# Varying an antibody interface against an HxlR-type helix-turn-helix protein

The target is an HTH hxlR-type domain-containing protein, from a family of helix-turn-helix DNA-binding proteins. Its site combines helices and strands bearing positively charged side chains with a largely hydrophobic loop.

Target sequence: MTIACTTGQHSDHDVYAAQCPCRAMLDLLANKWSALAIGALEEGPLRFGELQRCLQGVSPKVLTQTLRRLETFGFLDRTVIPAVPLHVEYSLTELGRSAAVPLGQLRSWVEENVDRSAAVQPCAGD

The binder is an antibody Fv with a heavy chain (HC) and a light chain (LC), starting from: VH: QVQLVQSGAEVKKPGSSVKVSCKASGYTPDEAFISWVRQAPGQGLEWMGRIFLPNDSTNYAQKFQGRVTITADKSTSTAYMELSSLRSEDTAVYYCARFERDPDTDELEDYWGQGTTVTVSS VL: QSVLTQPPSASGTPGQRVTISCSGSSSNIGRHGANWYQQLPGTAPKLLIYDNDERIRGVPDRFSGSKSGTSASLAISGLQSEDEADYYCAALDSSLDADVFGGGIKLTVL

Modelled complex:
Amino acid sequence: MTIACTTGQHSDHDVYAAQCPCRAMLDLLANKWSALAIGALEEGPLRFGELQRCLQGVSPKVLTQTLRRLETFGFLDRTVIPAVPLHVEYSLTELGRSAAVPLGQLRSWVEENVDRSAAVQPCAGD
Amino acid sequence: QVQLVQSGAEVKKPGSSVKVSCKASGYTPDEAFISWVRQAPGQGLEWMGRIFLPNDSTNYAQKFQGRVTITADKSTSTAYMELSSLRSEDTAVYYCARFERDPDTDELEDYWGQGTTVTVSS
Amino acid sequence: QSVLTQPPSASGTPGQRVTISCSGSSSNIGRHGANWYQQLPGTAPKLLIYDNDERIRGVPDRFSGSKSGTSASLAISGLQSEDEADYYCAALDSSLDADVFGGGIKLTVL
Repeated sequence: MTIACTTGQHSDHDVYAAQCPCRAMLDLLANKWSALAIGALEEGPLRFGELQRCLQGVSPKVLTQTLRRLETFGFLDRTVIPAVPLHVEYSLTELGRSAAVPLGQLRSWVEENVDRSAAVQPCAGD
Repeated sequence: QVQLVQSGAEVKKPGSSVKVSCKASGYTPDEAFISWVRQAPGQGLEWMGRIFLPNDSTNYAQKFQGRVTITADKSTSTAYMELSSLRSEDTAVYYCARFERDPDTDELEDYWGQGTTVTVSS
Repeated sequence: QSVLTQPPSASGTPGQRVTISCSGSSSNIGRHGANWYQQLPGTAPKLLIYDNDERIRGVPDRFSGSKSGTSASLAISGLQSEDEADYYCAALDSSLDADVFGGGIKLTVL
């Protein structure tokens, strides 16, 4: 491998290079909770509880960690709503909306093709 | 994990002022509201006002506008409520309440002081 | 004009389900939703439910909240003697630029 990416200077990016910072962005976006959170926010801002209900099975701690990482990378904003007792909303940035496109294509592909996978078990009942 | 301790009971004359303190201990993130609520003997809860700690913005119930001042001293983690021109109808237990988000789970948490009895006797 | 209206009292027996109502307007519950507080005798209030149906950590799931239009409801299933308390609905009111409480409802467990 001859492509190099120096710390703090990234004029040329290669996701196959282990030390390239684009690996951190890929790692974040390849996480299922990140991808699902971005998808859930496509139609507009959501409160934490709404996100948690949409992302069935996520714990509050994991959701908070996911949302903080997404905010740190600039994909979403956390806004304090002036309402008692204290409410917050999450919304996609322009960067977050741009990332939602390829993630939406991945989500659609998974939904359309899950029955073709030999390793996936049928969904368990309630 | 956060504890709120309020200043002690007060007996006041009509026309005077009272200043109740509310000191927080433990971890106290800046992103929080401090609200003040009172309860007259045998009566329900009455919201007086709040302060949003990040920018010190305040909102007061119209009934108390001009008589109430809510402040916070972030260096001592203490909020204050001052009520002026006291009347016998101001006799009540005064509560401070802190609303914040859990830093690990972003879940809403509420913490309340023990209450401060203010008696206005004529 | 009354802001948030609650019945003055309610009662139930252990194991039953009780529903407590709160009536508001488009400037408060209709626009901003409702919160619910419990006050045990001689103690400070405690938030049970916020944003219509979000339980505070540690509140049993037998407590549930809902909103319909400008009204809110608190339901307590599997009623227990320790549920005997005063219950207050609350909301932000945008026309008053203030929080408002209902008058409170005394729940008695028979």

Numbering runs sequentially along each chain and follows no antibody scheme. All structures and binding effects here are computed rather than measured, so they may be mistaken.

In the starting model, both antibody chains gather around target loop residues Val84, Pro85 and Leu86. The third heavy-chain binding loop, CDR-H3, also reaches a target helix at Pro60, Lys61 and Thr64, while acidic antibody residues pair with target Arg47, Arg53 and Arg78. Each mutant is built on and compared with the reference, meaning the best design so far.

## 1. HC F99K

The HC F99K mutant ranks lower than the starting design. HC Phe99, in CDR-H3, rests against target Pro85, and with lysine there the complex cannot be modelled reliably. An aromatic face suits a proline ring, so the likely problem is a charge placed against a nonpolar surface. Phenylalanine stays.

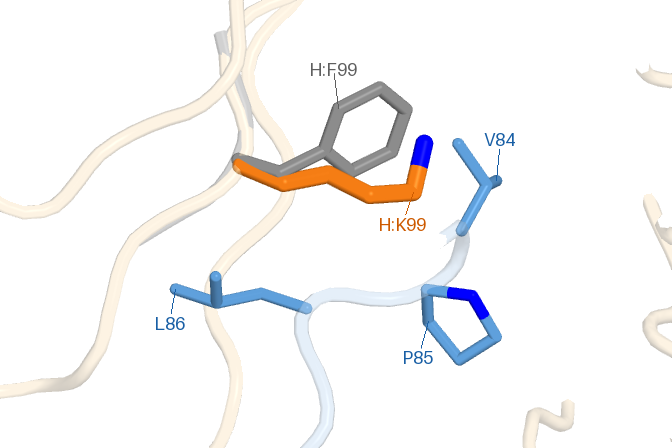
HC F99K is shown with the old side chain in gray, the new one in orange, and target Val84, Pro85 and Leu86 in blue. Only one of the repeated predictions is pictured each time, with dashes for its possible hydrogen bonds; the description keeps to bonds found in a majority of the models.

## 2. HC T105D

With HC T105D, the ranking hardly moves. Like threonine, aspartate at this CDR-H3 position lies against target Pro60 and Lys61 and makes a backbone hydrogen bond to target Thr64. Its charge finds no salt bridge with the lysine, and HC Arg101 loses its packing against target Leu86. The mutation is not kept.

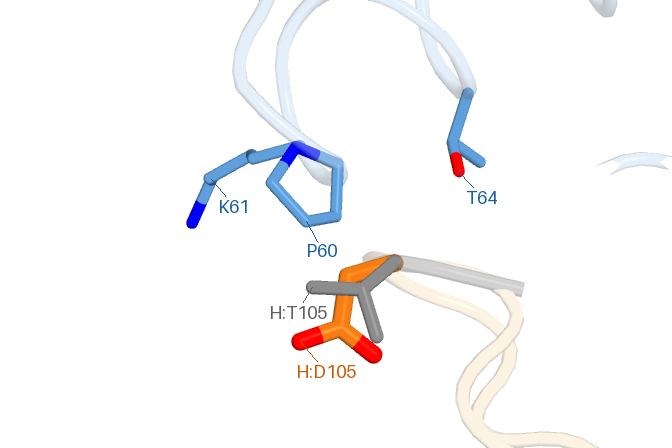
HC T105D appears beside target Pro60, Lys61 and Thr64.

## 3. HC F52L, HC E100D and LC D51S

Combining HC F52L, HC E100D and LC D51S makes the modelled interaction weaker. In the reference, HC Phe52 of CDR-H2 contacts target Val80, HC Glu100 only grazes target Leu86, and LC Asp51 of CDR-L2 sits against target His87 and forms a salt bridge with target Arg47.

The mutant has no dependable placement on the target and is dropped. Shrinking the aromatic side chain or removing the charge pair could each be costly, but their effects cannot be separated.

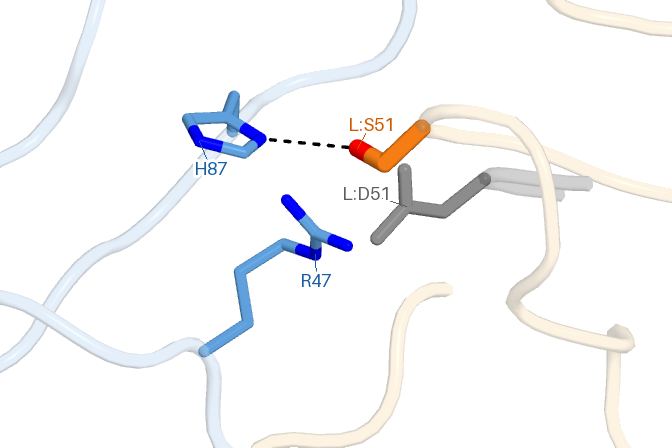
LC D51S is drawn with target Arg47 and His87.

## 4. HC F99Q

HC F99Q ranks about level with the reference. Glutamine preserves the contact with target Pro85 and adds a hydrogen bond to the backbone of target Leu86. Meanwhile, LC Asp51 shifts its packing from target Arg47 to Pro85, LC Leu47 leaves target Pro85, and HC Glu107 leaves target Pro60.

These gains and losses may cancel. Set beside lysine, the result suggests that this position accepts a neutral polar group more readily than a positive charge. The reference retains phenylalanine.

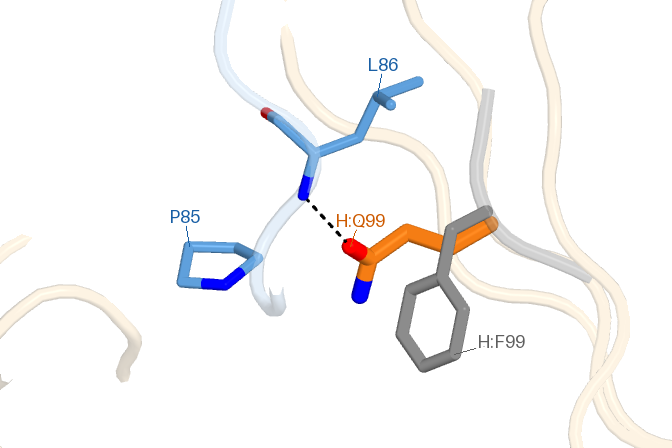
HC F99Q is seen next to target Pro85 and Leu86.

## 5. HC F99E, HC L108V and HC E109R

The CDR-H3 mutant carrying HC F99E, L108V and E109R is inferior by the score. HC Phe99 and Leu108 both touch target Pro85 in the reference, whereas HC Glu109 has no consistent partner on the target. The new contacts are too uncertain to read. Adding a charge and shortening a hydrophobic side chain beside the same proline plausibly hurts, though no single mutation can be blamed. None is carried forward.

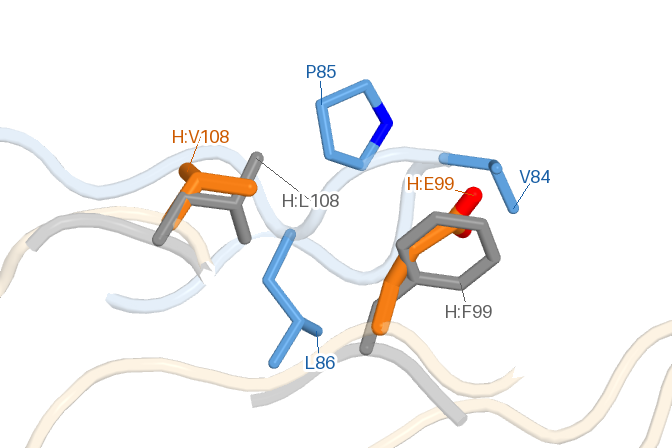
HC F99E and L108V are shown with target Val84, Pro85 and Leu86.

## 6. LC E54S

LC E54S leaves the modelled interaction essentially unchanged. The CDR-L2 glutamate contacts target Gly49 and forms a salt bridge with target Arg53, while serine merely brushes that arginine. This charge pair seems to contribute little, perhaps because water competes well for both partners. The reference is unchanged.

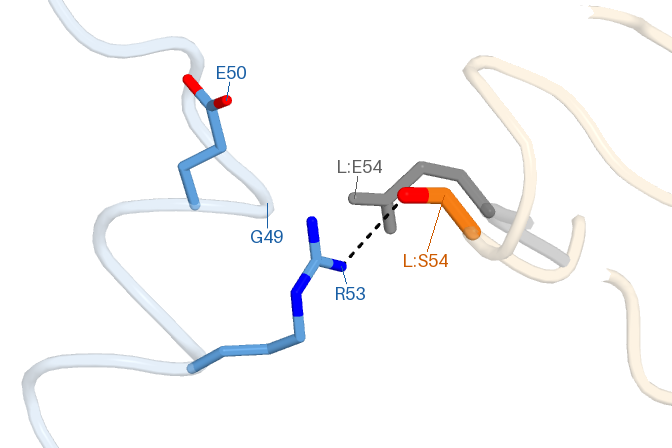
LC E54S appears with target Gly49, Glu50 and Arg53.

## 7. HC D104E

Introducing HC D104E gives much the same rank. Aspartate at this CDR-H3 position skims target Pro60, Lys61 and Thr64, and glutamate skims target Lys61, Thr64 and Arg68. The extra length produces no firm contact, which fits the neutral outcome, and the mutation is set aside.

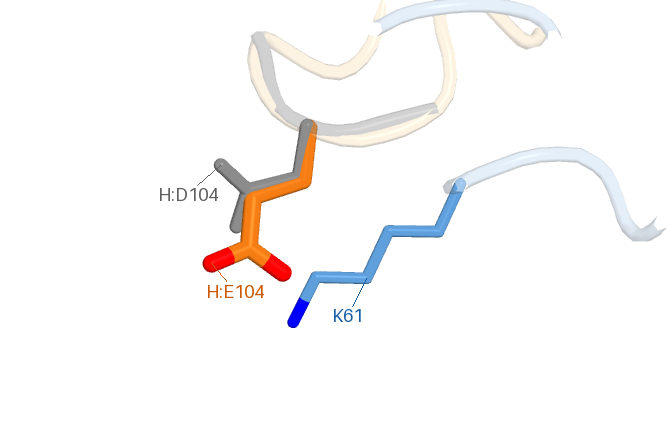
HC D104E is drawn near target Lys61.

## 8. HC R101L

The modelled interaction gets weaker with HC R101L. HC Arg101, in CDR-H3, donates a hydrogen bond to the backbone of target Leu86 and lies along target Leu86 and Val88. The mutant yields no trustworthy arrangement, but a leucine side chain lacks both the reach and the hydrogen-bond donors of arginine, which may explain the decline. Arginine is retained.

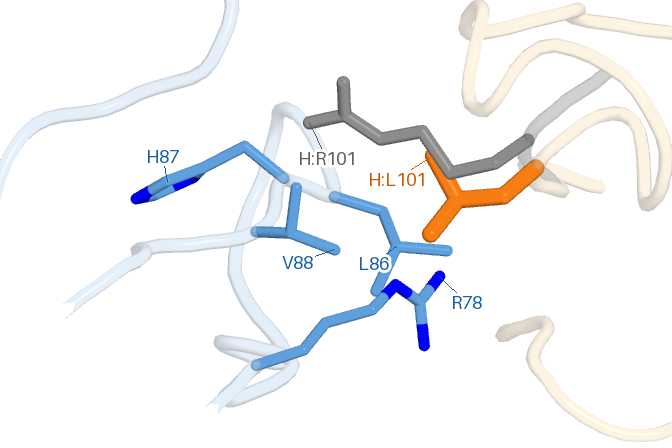
HC R101L is shown among target Arg78, Leu86, His87 and Val88.

## 9. HC D106E

The HC D106E mutant ranks higher and becomes the reference. The original CDR-H3 aspartate contacts target Phe48 and Thr64, pairs with target Arg78 and hydrogen-bonds to target Tyr90. Glutamate keeps these interactions and, in this model, adds a salt bridge to target Arg68.

The backbone hydrogen bond to target Thr64 disappears, as does the packing of HC Arg50 against target Val84 and HC Glu107 against target Pro60. An extra methylene probably positions the carboxylate well enough among its polar partners to outweigh those losses.

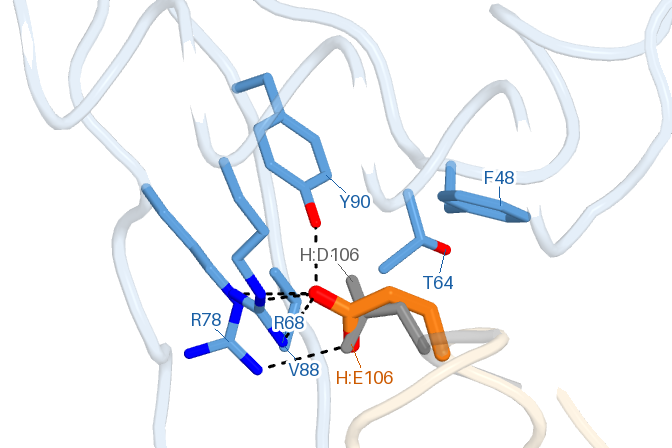
HC D106E is shown with target Phe48, Thr64, Arg68, Arg78, Val88 and Tyr90.

## 10. HC L108W

HC L108W ranks far lower than the new reference. The CDR-H3 leucine sits against target Pro85, and the tryptophan version cannot be placed with confidence. Both side chains are hydrophobic, so size and shape are the likelier issue: a rigid indole may not fit where other antibody residues already surround the proline. Leucine stays.

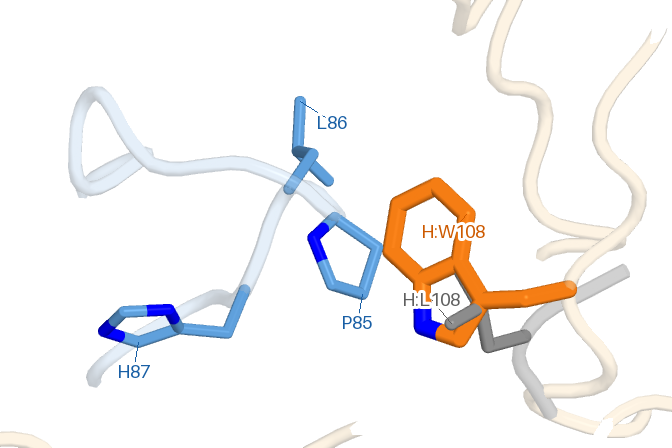
HC L108W appears beside target Pro85, Leu86 and His87.

## 11. LC I56P

By the score, LC I56P is about equal to the reference. Neither isoleucine nor proline at this CDR-L2 position makes a lasting contact with the target. Proline restricts the backbone, but that appears to be tolerated here. The mutation is not adopted.

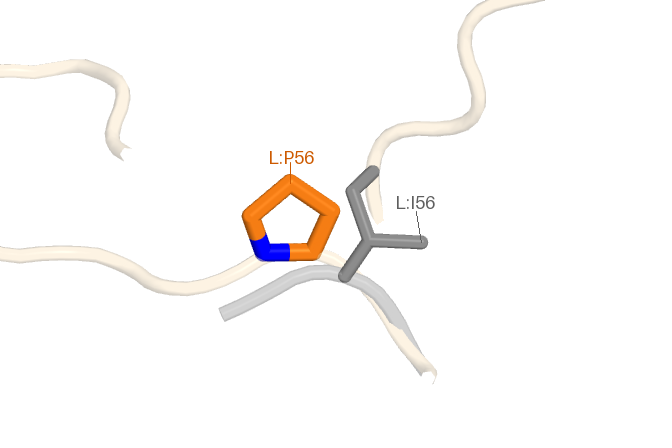
LC I56P is shown with no target residue close enough to be drawn.

## 12. LC D99K

After LC D99K, the modelled interaction is much weaker. LC Asp99, in CDR-L3, touches target Val84 without forming a salt bridge to the target, and the mutant's binding geometry is unresolved. That contact alone does not explain so large a drop. Reversing the charge may be unfavorable near a basic site, or the longer side chain may disturb neighboring antibody loops. Aspartate is kept.

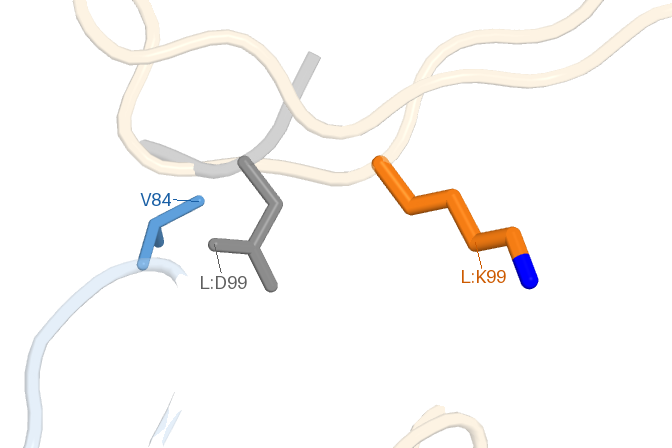
LC D99K is drawn next to target Val84.

## 13. HC R101L, LC L92S and LC D99Y

Together, HC R101L, LC L92S and LC D99Y rank lower. HC Leu101 rests against target Leu86 but lacks the hydrogen bond that arginine makes to its backbone. In CDR-L3, LC Leu92 contacts target Ala83, whereas serine only grazes target Val84. LC Tyr99 maintains the contact that aspartate has with target Val84.

HC R101L is unfavorable alone in mutant 8, so it probably contributes, while the share of each LC mutation is unknown. The set is discarded.

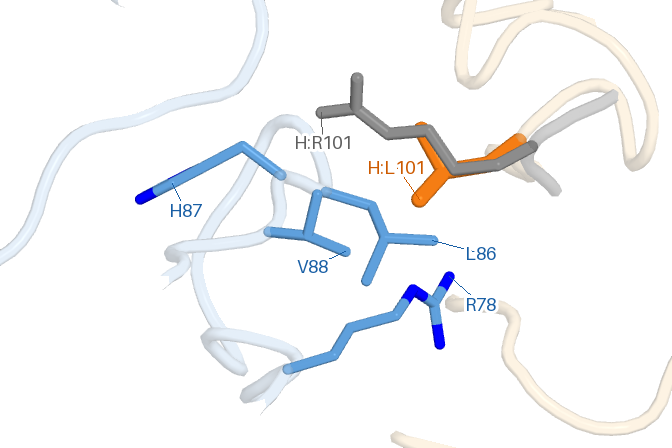
HC R101L is pictured with target Arg78, Leu86, His87 and Val88.

## 14. HC F33L

HC F33L is superior by the score and joins HC D106E in the reference. Phenylalanine at this CDR-H1 position contacts target Pro82 and Leu86, and leucine keeps both while also reaching target Ala83. Elsewhere, HC Arg50 settles against target Pro82, LC Asp53 regains its starting salt bridge with target Arg53, and LC Tyr50 loses touch with target Pro85.

A smaller, branched side chain may follow the contour of the target loop more closely than a flat ring, while remaining hydrophobic.

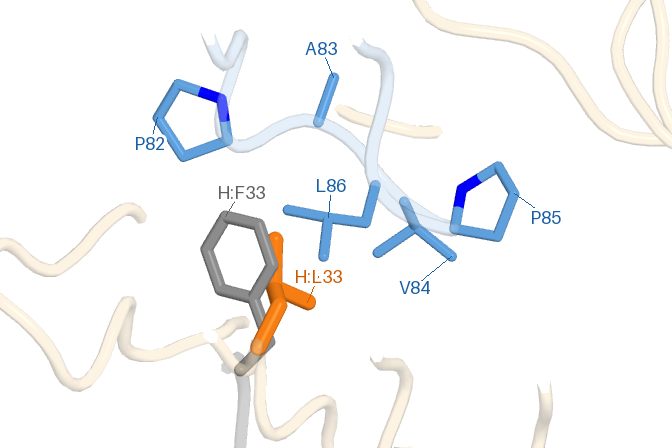
HC F33L is shown along target Pro82, Ala83, Val84, Pro85 and Leu86.

## 15. HC E106W

With HC E106W, the design ranks lower. Tryptophan still contacts target Phe48 and exchanges target Thr64 for Val88, but it gives up the salt bridge to target Arg78 and the hydrogen bond to target Tyr90.

Its surroundings also rearrange. HC Arg101, LC Tyr50 and LC Asp51 gain interactions with target Pro85, while HC Leu33, Phe99 and Arg101 lose packing against target Leu86, Pro85 and Val88, respectively. Hydrophobic bulk apparently cannot replace a well-placed carboxylate here, and glutamate remains.

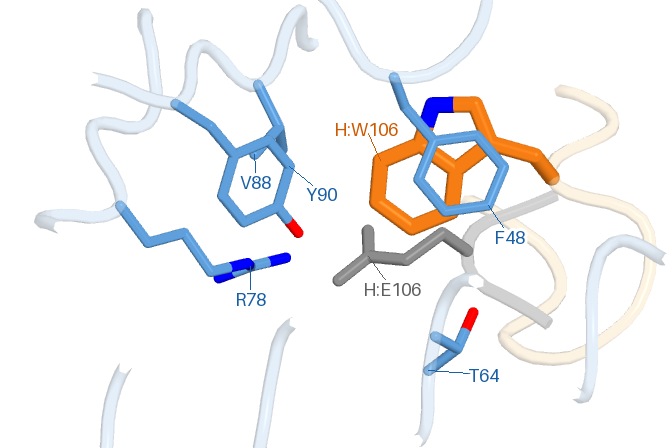
HC E106W appears among target Phe48, Thr64, Arg78, Val88 and Tyr90.

## 16. HC E31V

The HC E31V mutant is far inferior by the score. HC Glu31, in CDR-H1, forms a salt bridge with target Arg78, whereas valine offers only nonpolar contact with target Val80. Nearby, HC Leu33 trades target Ala83 and Leu86 for Val84.

Losing the charge pair is the likeliest cause, and glutamate is kept. The contrast with LC E54S suggests that salt bridges within one interface can differ greatly in value.

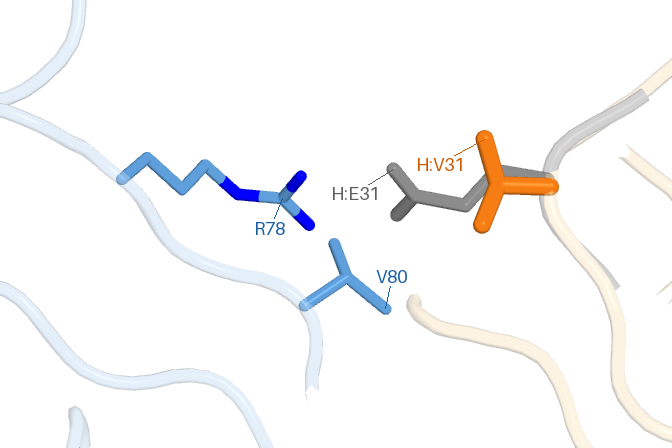
HC E31V is drawn with target Arg78 and Val80.

## 17. HC D104L, LC D53Y and LC L92W

Combining HC D104L, LC D53Y and LC L92W makes the modelled interaction stronger, and all are kept. HC Leu104, like the aspartate it replaces, only skims target Pro60, Lys61 and Thr64, now along with target Arg68. LC Tyr53 lies against target Arg53 in place of the former salt bridge. LC Trp92 covers target Ala83 and Val84, where leucine reaches just the alanine.

In addition, LC His32 gains a backbone hydrogen bond to target Arg47, and HC Leu33 moves from target Ala83 to Val84. Broader coverage of the loop and aromatic packing against arginine are both plausible benefits, but the gain can be assigned only to the combination.

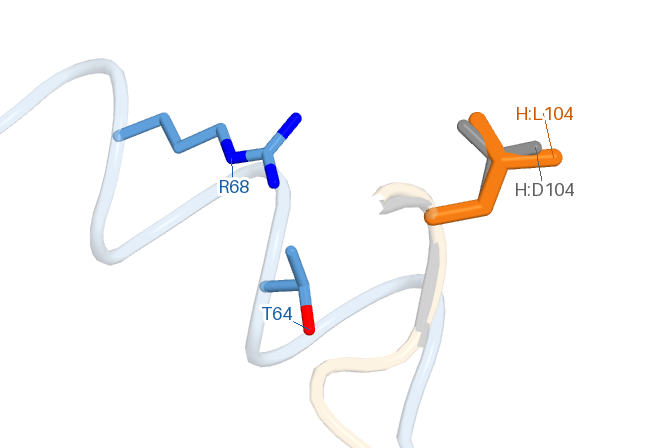
HC D104L is shown near target Thr64 and Arg68.

## The resulting design and what the target favors

The best design overall is mutant 17, which ranks far higher than the start. It carries HC F33L, D104L and D106E together with LC D53Y and L92W, and its interface is predicted with confidence.

Final sequence: VH: QVQLVQSGAEVKKPGSSVKVSCKASGYTPDEALISWVRQAPGQGLEWMGRIFLPNDSTNYAQKFQGRVTITADKSTSTAYMELSSLRSEDTAVYYCARFERDPLTEELEDYWGQGTTVTVSS VL: QSVLTQPPSASGTPGQRVTISCSGSSSNIGRHGANWYQQLPGTAPKLLIYDNYERIRGVPDRFSGSKSGTSASLAISGLQSEDEADYYCAAWDSSLDADVFGGGIKLTVL

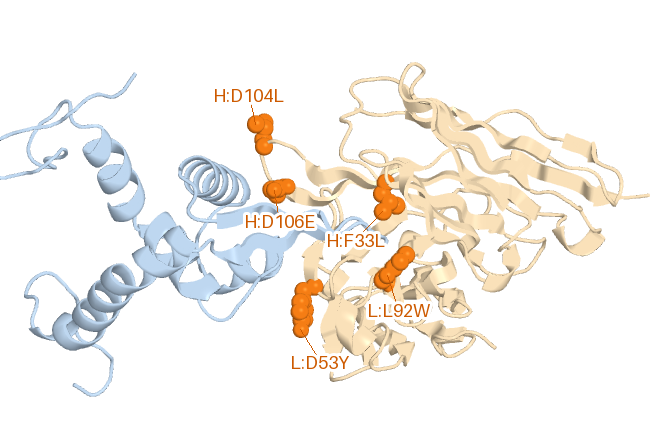
The whole final complex is shown with the target in pale blue, the binder in pale orange, and the side chains that differ from the start as orange spheres.

The predictions favor acidic side chains around target Arg78, supplied by HC Glu31 and Glu106. At HC position 106, glutamate outranks both aspartate and tryptophan. Its interactions with target Arg78 and Tyr90 persist in the final model, although its salt bridge to target Arg68 does not.

Along the target loop from Pro82 to Leu86, they favor mostly nonpolar side chains of suitable size: leucine at HC positions 33 and 108, phenylalanine or the neutral polar glutamine at HC position 99, and arginine at HC position 101 to hydrogen-bond with the target backbone. HC Phe52 and Leu104 and LC Asp51, Tyr53 and Trp92 are supported only by combined mutations. HC positions 104 and 105 and LC positions 54 and 56 tolerate the single substitutions tried.

The changes predicted to be most harmful are replacing the acid at HC position 31 with valine, putting tryptophan at HC position 108, and reversing the charge at LC position 99. Lysine at HC position 99 and leucine at HC position 101 are also disfavored.